Mutating a nanobody against a DUF3848 protein

The target is a DUF3848 domain-containing protein from Roseburia sp. 1XD42-69.

Target sequence: MNYQEYRQSLNQRLTDKVQRELSSFREEMQAKMPQEIYDAAYQIAMKEEIADCFSNADYSPQAAKALMKSPNLLQDVYEEFQPFRLEMYGTGCE

Starting nanobody, numbered sequentially along the chain: QVQLVETGGGLVQPGGSLRLSCTASGFRTHLSHRTWYRQAPGKQRELVAVILSLYTMVNYTDSVRGRFTISRDNTKNMVYLQMNSLKPEDTAVYYCNVQEKQSWGQGTQVTVSS

The predicted pose of the binder on its target:
């Protein structure tokens, strides 16, 4: 496996991890009452967009391996954005 | 300890563009994110953009989304704010900041006027 294939493989594994975390979050939301789901609209929208960013990301192998160690990477990123929550909608990838 | 210097402001006509730079100097720690704020005369300082450097992810306040782009130079201690399609309501002093430090730089004035 050359470097580019190795890098792509690690990024794919990271994407798969975040997709599993997103699936768990969706199941949690689907177990809530309709008003609770409505009140979580911002969190739902943000986590969907964060997961999409991971799917488009191209991390170095070192960064990807470090991120994979988090028990819930999707939640970690969501929480990192919270201090900046004012009129912010949608998350962009760089 | 950490000094923040904003540059790149100026006077432009509506529809114009400016690129702001934020240089952090002095003792530097691992920074998880950097932000741009702005403050117009007589108004509260408002968040404009944030970059989460560890995750290379960004977010914007709604009034600038699609017009402004925050970015970081991974090889340098710099963060940029590319401002396109500027409007008079973007007129303000722009400040950068880091989460772990609450000190503010001098800011850079952006004036959008015909």
């Amino acid at each position: 496996m050359n470097y580019q294939e190795y890098r792509q493989s690690l990024n794919q594994r990271l994407t798969d991890k975040v997709q599993r975390e997103l699936s768990s979050f969706r199941e949690e939301m689907q177990a809530k009452m309709p008003q609770e789901i409505y009140d979580a609209a911002y969190q739902i929208a943000m986590k969907e967009e964060i997961a999409d960013c991971f799917s488009n990301a191209d991390y170095s192998p070192q960064a990807a391996k470090a991120l994979m160690k988090s028990p819930n990477l999707l939640q970690d990123v969501y929480e990192e954005f919270q201090p900046f929550r004012l009129e912010m909608y949608g998350t962009g990838c760089e | 300890q950490v000094q923040l210097v904003e540059t790149g402001g100026g006077l432009v006509q509506p529809g114009g563009s400016l690129r702001l730079s934020c240089t952090a100097s002095g003792f530097r720690t691992h920074l998880s994110h950097r932000t741009w704020y702005r403050q117009a005369p007589g108004k509260q300082r408002e968040l404009v953009a944030v970059i989460l450097s560890l995750y290379t992810m960004v977010n914007y306040t709604d009034s600038v989304r699609g017009r402004f782009t925050i970015s970081r130079d991974n090889t340098k201690n710099m963060v940029y704010l590319q401002m396109n399609s500027l409007k008079p309501e973007d007129t303000a002093v722009y400040y950068c900041n880091v989460q772990e430090k609450q000190s503010w730089g001098q800011g850079t004035q952006v004036t959008v006027s015909s």

Every structure and effect here comes from comparing computer predictions of the interface, and none is measured.

L52, in the nanobody's CDR2 loop, rests against target E80 and F81. What does L52I do?

Prediction: The mutant is far less likely to bind, by the model, which finds no reliable placement for it. Isoleucine is just as hydrophobic but branches nearer the backbone, so shape probably matters here.

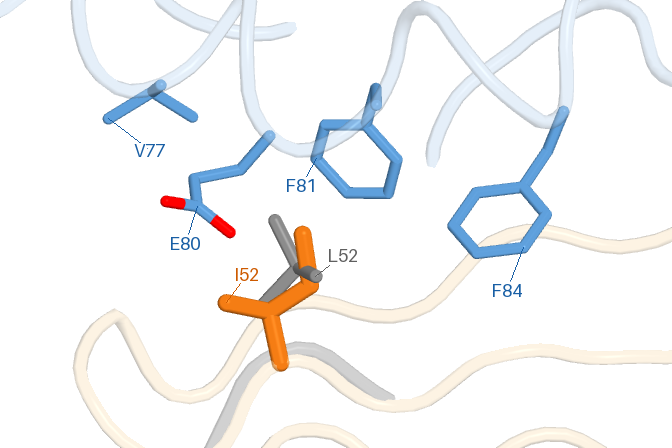
L52I, with the old side chain gray, the new one orange, and target V77, E80, F81 and F84 blue. In every panel, a dashed line is a polar contact in that particular model; some don't hold up in repeat predictions, and the text doesn't count them.

T56 in CDR2 shares a backbone-to-backbone hydrogen bond with target E94. How does T56D fare?

Prediction: It underperforms in silico. The bond is lost and D56 only grazes E94, perhaps because the two acidic side chains repel.

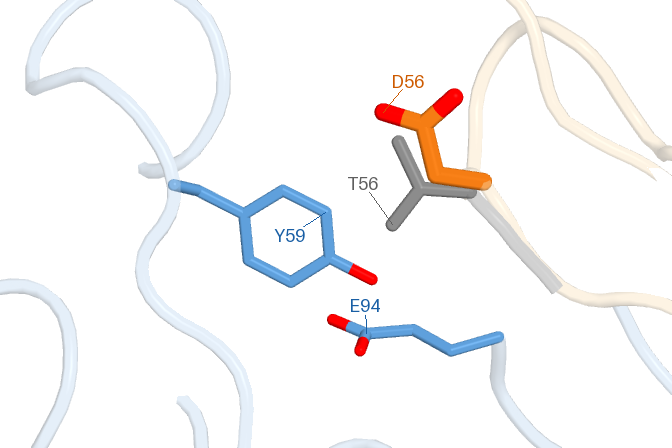
T56D beside target Y59 and E94.

What if L52R puts a positive charge where the binder's leucine meets target E80 and F81?

Prediction: Predicted affinity falls sharply, and no convincing complex forms. Arginine could in principle pair with E80, but its length and charge probably suit the neighboring F81 ring poorly.

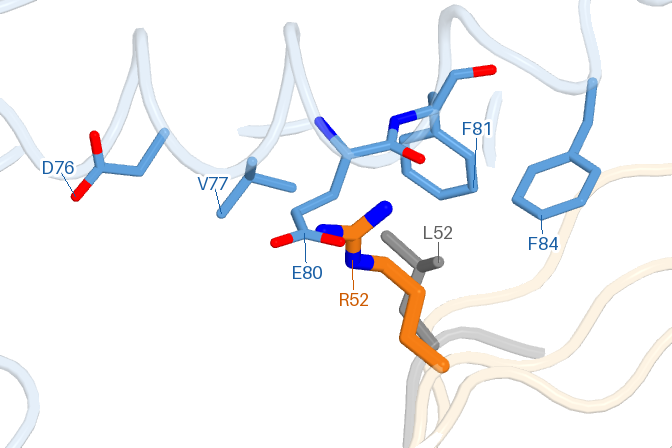
L52R overlaid on the parent's pose, near target D76, E80 and F81.

M57 in CDR2 lies among target I50, C53, F54 and F81. What follows from M57I?

Prediction: This mutant is expected to be a much weaker binder. Its position on the target is uncertain, but a shorter, branched side chain may be unable to fit this hydrophobic patch as flexible methionine does.

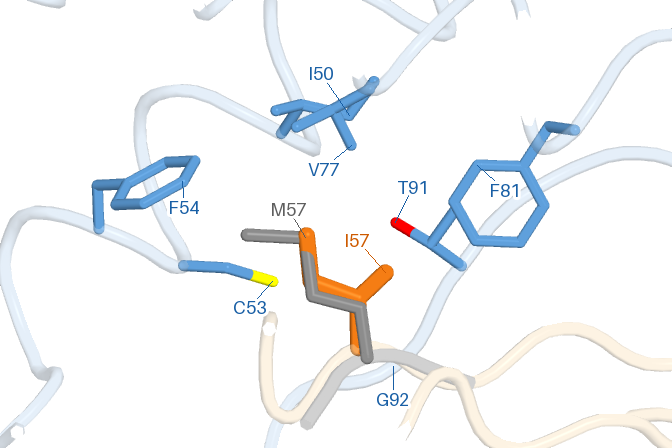
M57I with target I50, C53, F54 and F81.

L52V shortens the binder side chain touching target E80 and F81. What is the effect?

Prediction: The mutant underperforms badly in silico, without a dependable binding mode. Valine shares isoleucine's early branch and probably lacks leucine's reach.

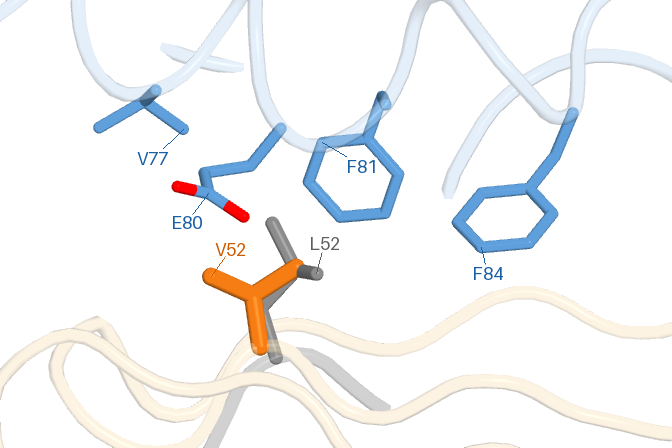
L52V near target V77, E80, F81 and F84.

I51 in CDR2 only brushes target E94. What happens with I51F?

Prediction: Predicted affinity rises sharply, and this mutant becomes the parent sequence. F51 lies against target E94, while binder H33 loses contact with target F84. The larger ring may give the end of the target chain more surface to settle on.

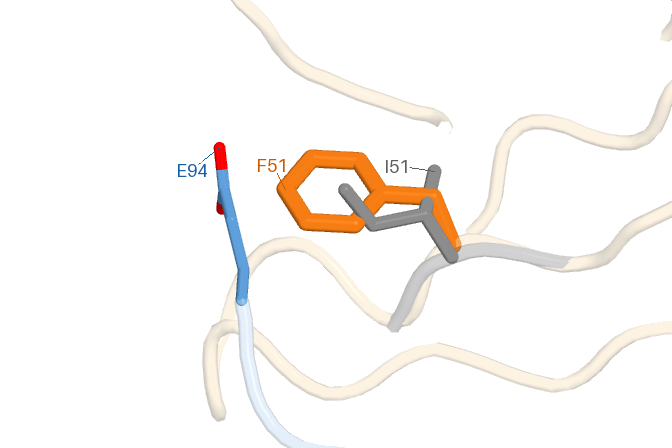
I51F next to target E94.

With F51 present, binder T56 still bonds to the backbone of target E94. What does T56D do now?

Prediction: By the model, it is much less likely to bind than the parent sequence. The bond again disappears, leaving only glancing contact with target Y59 and E94. Charge repulsion remains a plausible cause.

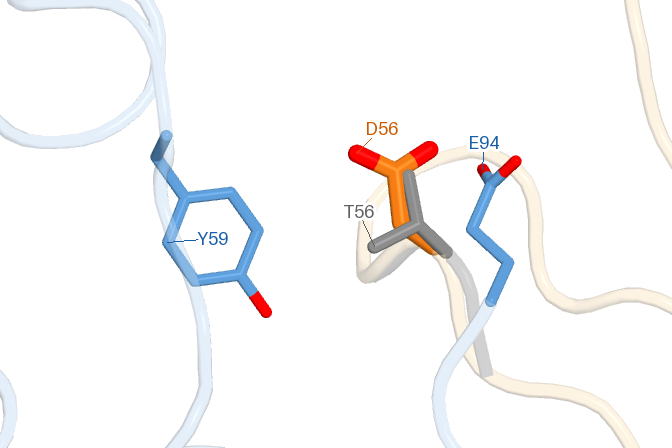
T56D with target Y59 and E94.

N59 in CDR2 touches target F81 and M88 and hydrogen-bonds to the backbone of G90. How does N59H compare?

Prediction: A weaker binder is expected. H59 meets target M46 and F81 but gives up M88 and the G90 bond, and binder V58 loses a backbone bond to target T91. The bulkier ring seems to unsettle this target loop, despite contacts gained elsewhere.

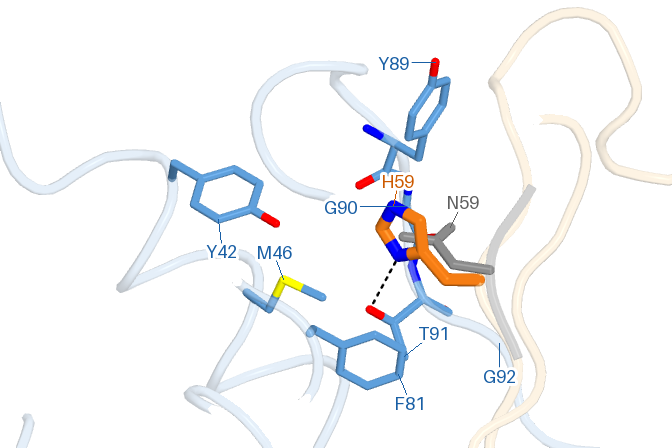
N59H among target M46, F81, G90 and T91.

N59I makes the same binder position, beside target F81, M88 and G90, nonpolar. What results?

Prediction: Predicted affinity drops steeply, and the model cannot place the nanobody with confidence. Isoleucine's side chain cannot bond to G90, which may be part of the reason.

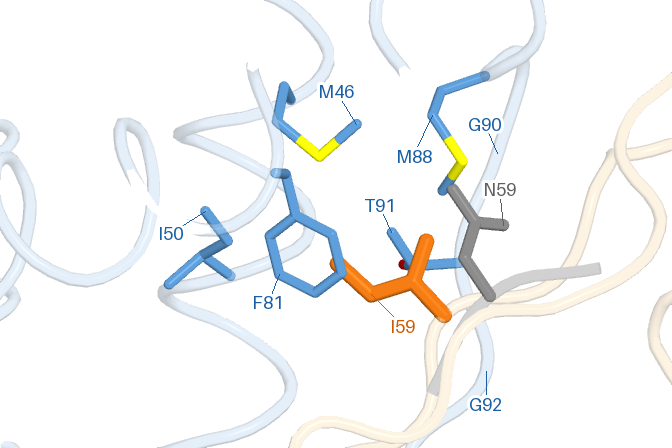
N59I with target F81, M88, G90 and T91.

In the parent sequence, H33 in CDR1 touches and hydrogen-bonds to target E80. What does H33R change?

Prediction: The mutant outperforms in silico, so R33 joins F51 in the parent sequence. Arginine forms a salt bridge with target E80, bonds to its backbone and leans on F84, while binder N59 gains contact with target T91. A long side chain with a positive tip apparently serves both the acid and the ring.

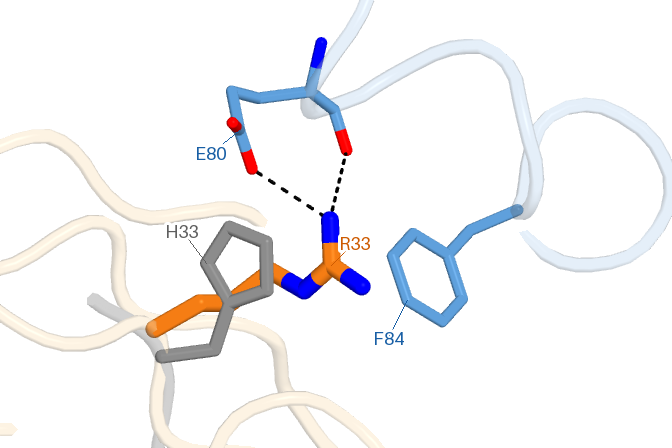
H33R beside target E80 and F84.

Y55 in CDR2 contacts target L67, L73 and V77, and its backbone bonds to target Y59. How does Y55A behave?

Prediction: Binding is far less likely, by the model. Alanine keeps the backbone bond and touches target F54, but leaves L67, L73 and V77. Binder L54 picks up target D76 and V77, which apparently cannot replace the ring's hydrophobic coverage.

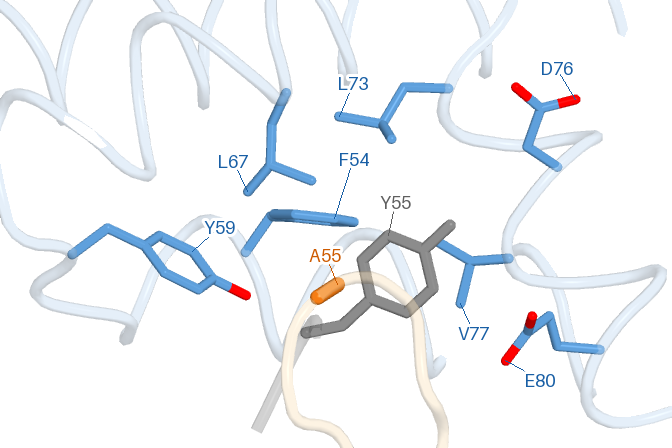
Y55A with target F54, Y59, L67, L73 and V77.

Binder N59 now touches target F81, M88 and T91 while bonding to G90. What about N59V?

Prediction: It underperforms the parent sequence in silico. Valine contacts target F81, M88, G92 and C93, and the backbone bond to target E94 passes from binder T56 to V58. As with histidine, the G90 bond is missing, suggesting that asparagine's amide helps position the loop.

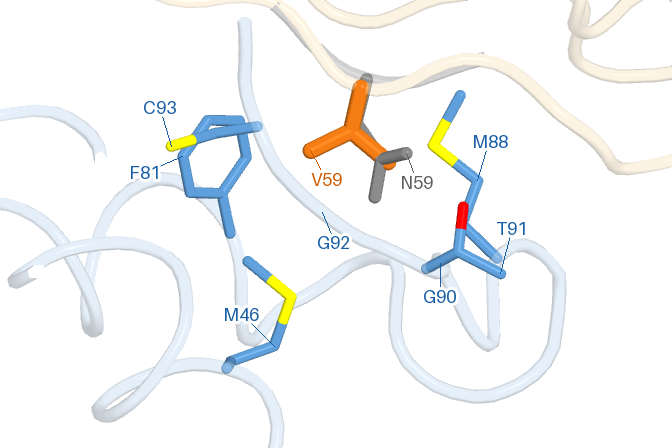
N59V among target F81, M88, G90, G92 and C93.

Binder L52 still sits on target E80 and F81. How does L52I fare alongside F51 and R33?

Prediction: Predicted affinity falls, though less steeply than before. I52 keeps both contacts, but binder R33 loses its bond to the E80 backbone. The improved interface may cushion a shape that still fits less well.

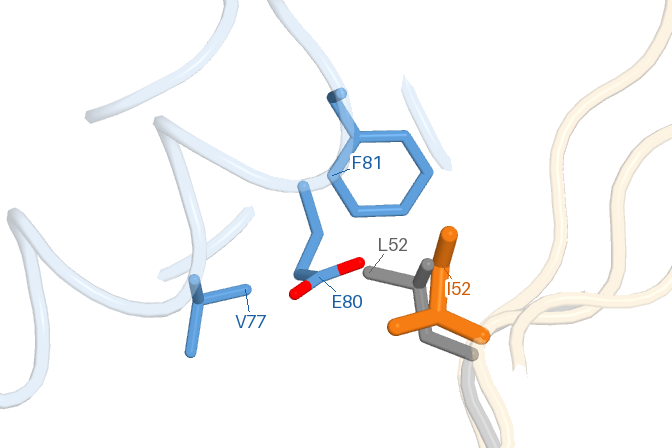
L52I beside target V77, E80 and F81.

V50 in CDR2 nestles against target F84 and M88. What comes of V50E?

Prediction: A much weaker binder is expected. The nanobody shifts, with E50 touching target F81 and bonding to the backbone of Q82. Binder R33 loses target F84, and framework L47 loses target E87 and M88. A charge is probably costly to bury in this nonpolar spot.

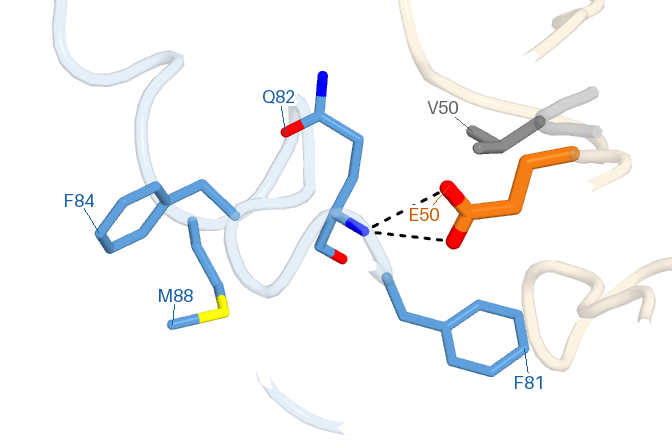
V50E with target F81, Q82, F84 and M88.

V50T keeps the shape of the binder side chain at target F84 and M88 but swaps a methyl for a hydroxyl. What happens?

Prediction: In silico, it underperforms by a wide margin. T50 keeps both contacts and adds target F81, so the contacts do not explain the loss. Burying a polar group may again be the cost.

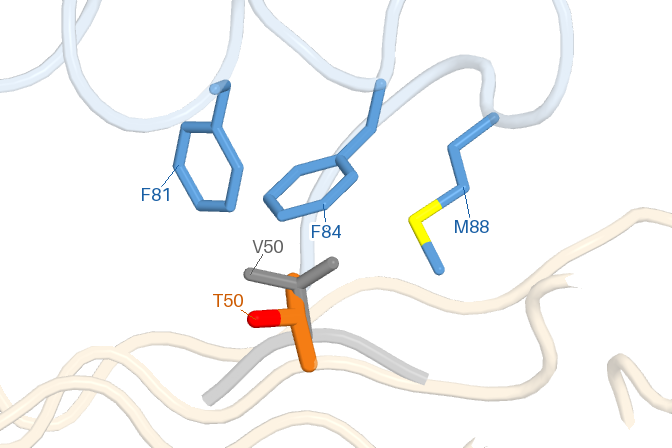
V50T near target F81, F84 and M88.

Binder M57 now contacts target C53, F54 and F81. What does M57Q do?

Prediction: Predicted affinity plunges, and no trustworthy complex emerges. Glutamine has similar length but is polar. Taken with M57I, this suggests that the site needs both reach and hydrophobicity.

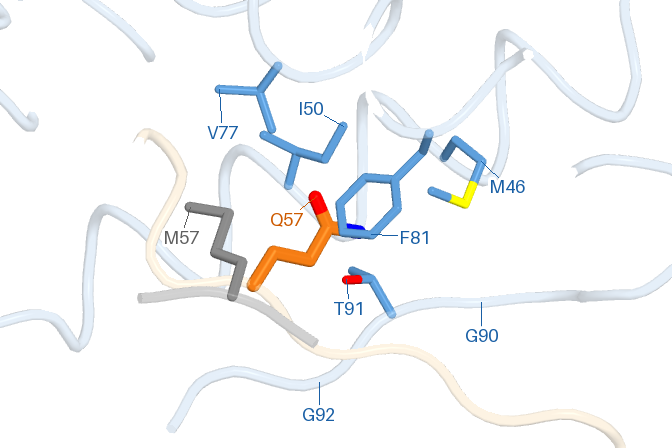
M57Q overlaid on the parent's pose, near target M46, I50, V77 and F81.

Y55F removes the hydroxyl from the binder ring lying on target L67, L73 and V77. How does it compare?

Prediction: The mutant is less likely to bind, by the model. F55 retains those contacts and the backbone bond to target Y59, and adds D76, but binder T56 loses its bond to target E94. The hydroxyl may help position CDR2, though no direct contact shows how.

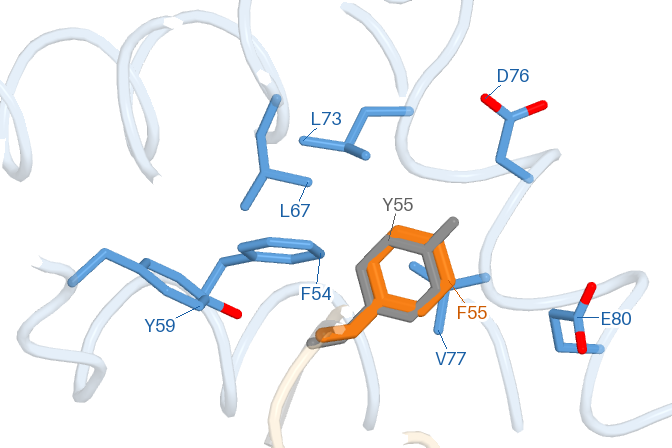
Y55F with target Y59, L67, L73, D76 and V77.

Binder R33 pairs with target E80 and rests on F84. What is the effect of R33I?

Prediction: This is expected to be a far weaker binder. Isoleucine keeps F84 but loses the salt bridge and hydrogen bond to E80. Binder Y55 also leaves target L73, and binder T61 leaves target E87 and M88. Hydrophobic contact alone seems insufficient here.

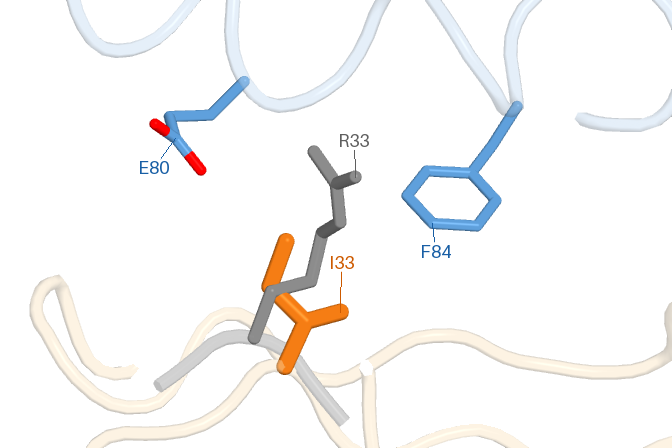
R33I beside target E80 and F84.

The best design overall is H33R+I51F, which far outperforms the starting nanobody in silico and has a confidently predicted interface.

Final sequence: QVQLVETGGGLVQPGGSLRLSCTASGFRTHLSRRTWYRQAPGKQRELVAVFLSLYTMVNYTDSVRGRFTISRDNTKNMVYLQMNSLKPEDTAVYYCNVQEKQSWGQGTQVTVSS

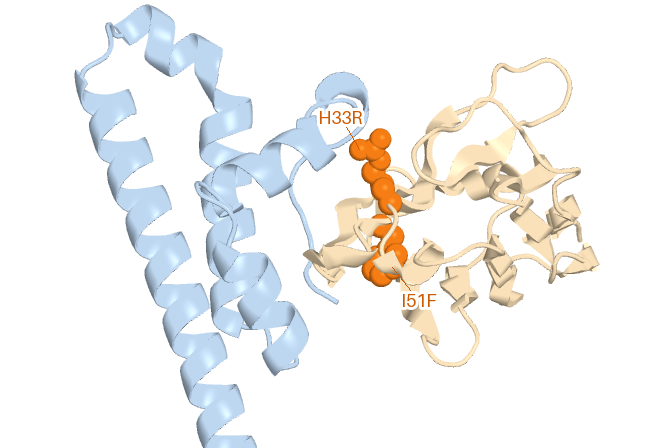
The final complex, with the target pale blue, the binder pale orange and the H33R+I51F side chains as orange spheres.

Against this target, the predictions favor an interface carried mainly by CDR2, supported by arginine at binder position 33 reaching target E80 and F84. They prefer closely fitted hydrophobic side chains: nonpolar V50 on target F84 and M88, L52 on target E80 and F81, and flexible M57 on target C53, F54 and F81. Aromatic rings are favored at binder Y55, covering target L67, L73 and V77, and at F51, although its contact with target E94 does not persist in the final model.

Along the target's terminal loop, the predictions favor the amide of binder N59 bonding to G90, with backbone bonds from binder V58 and T56 to target G92 and E94. They disfavor polar replacements at binder positions 50 and 57, branching near the backbone at 52, 57 and 59, histidine at 59, arginine at 52, aspartate at 56, trimming Y55, and giving up the salt bridge at 33.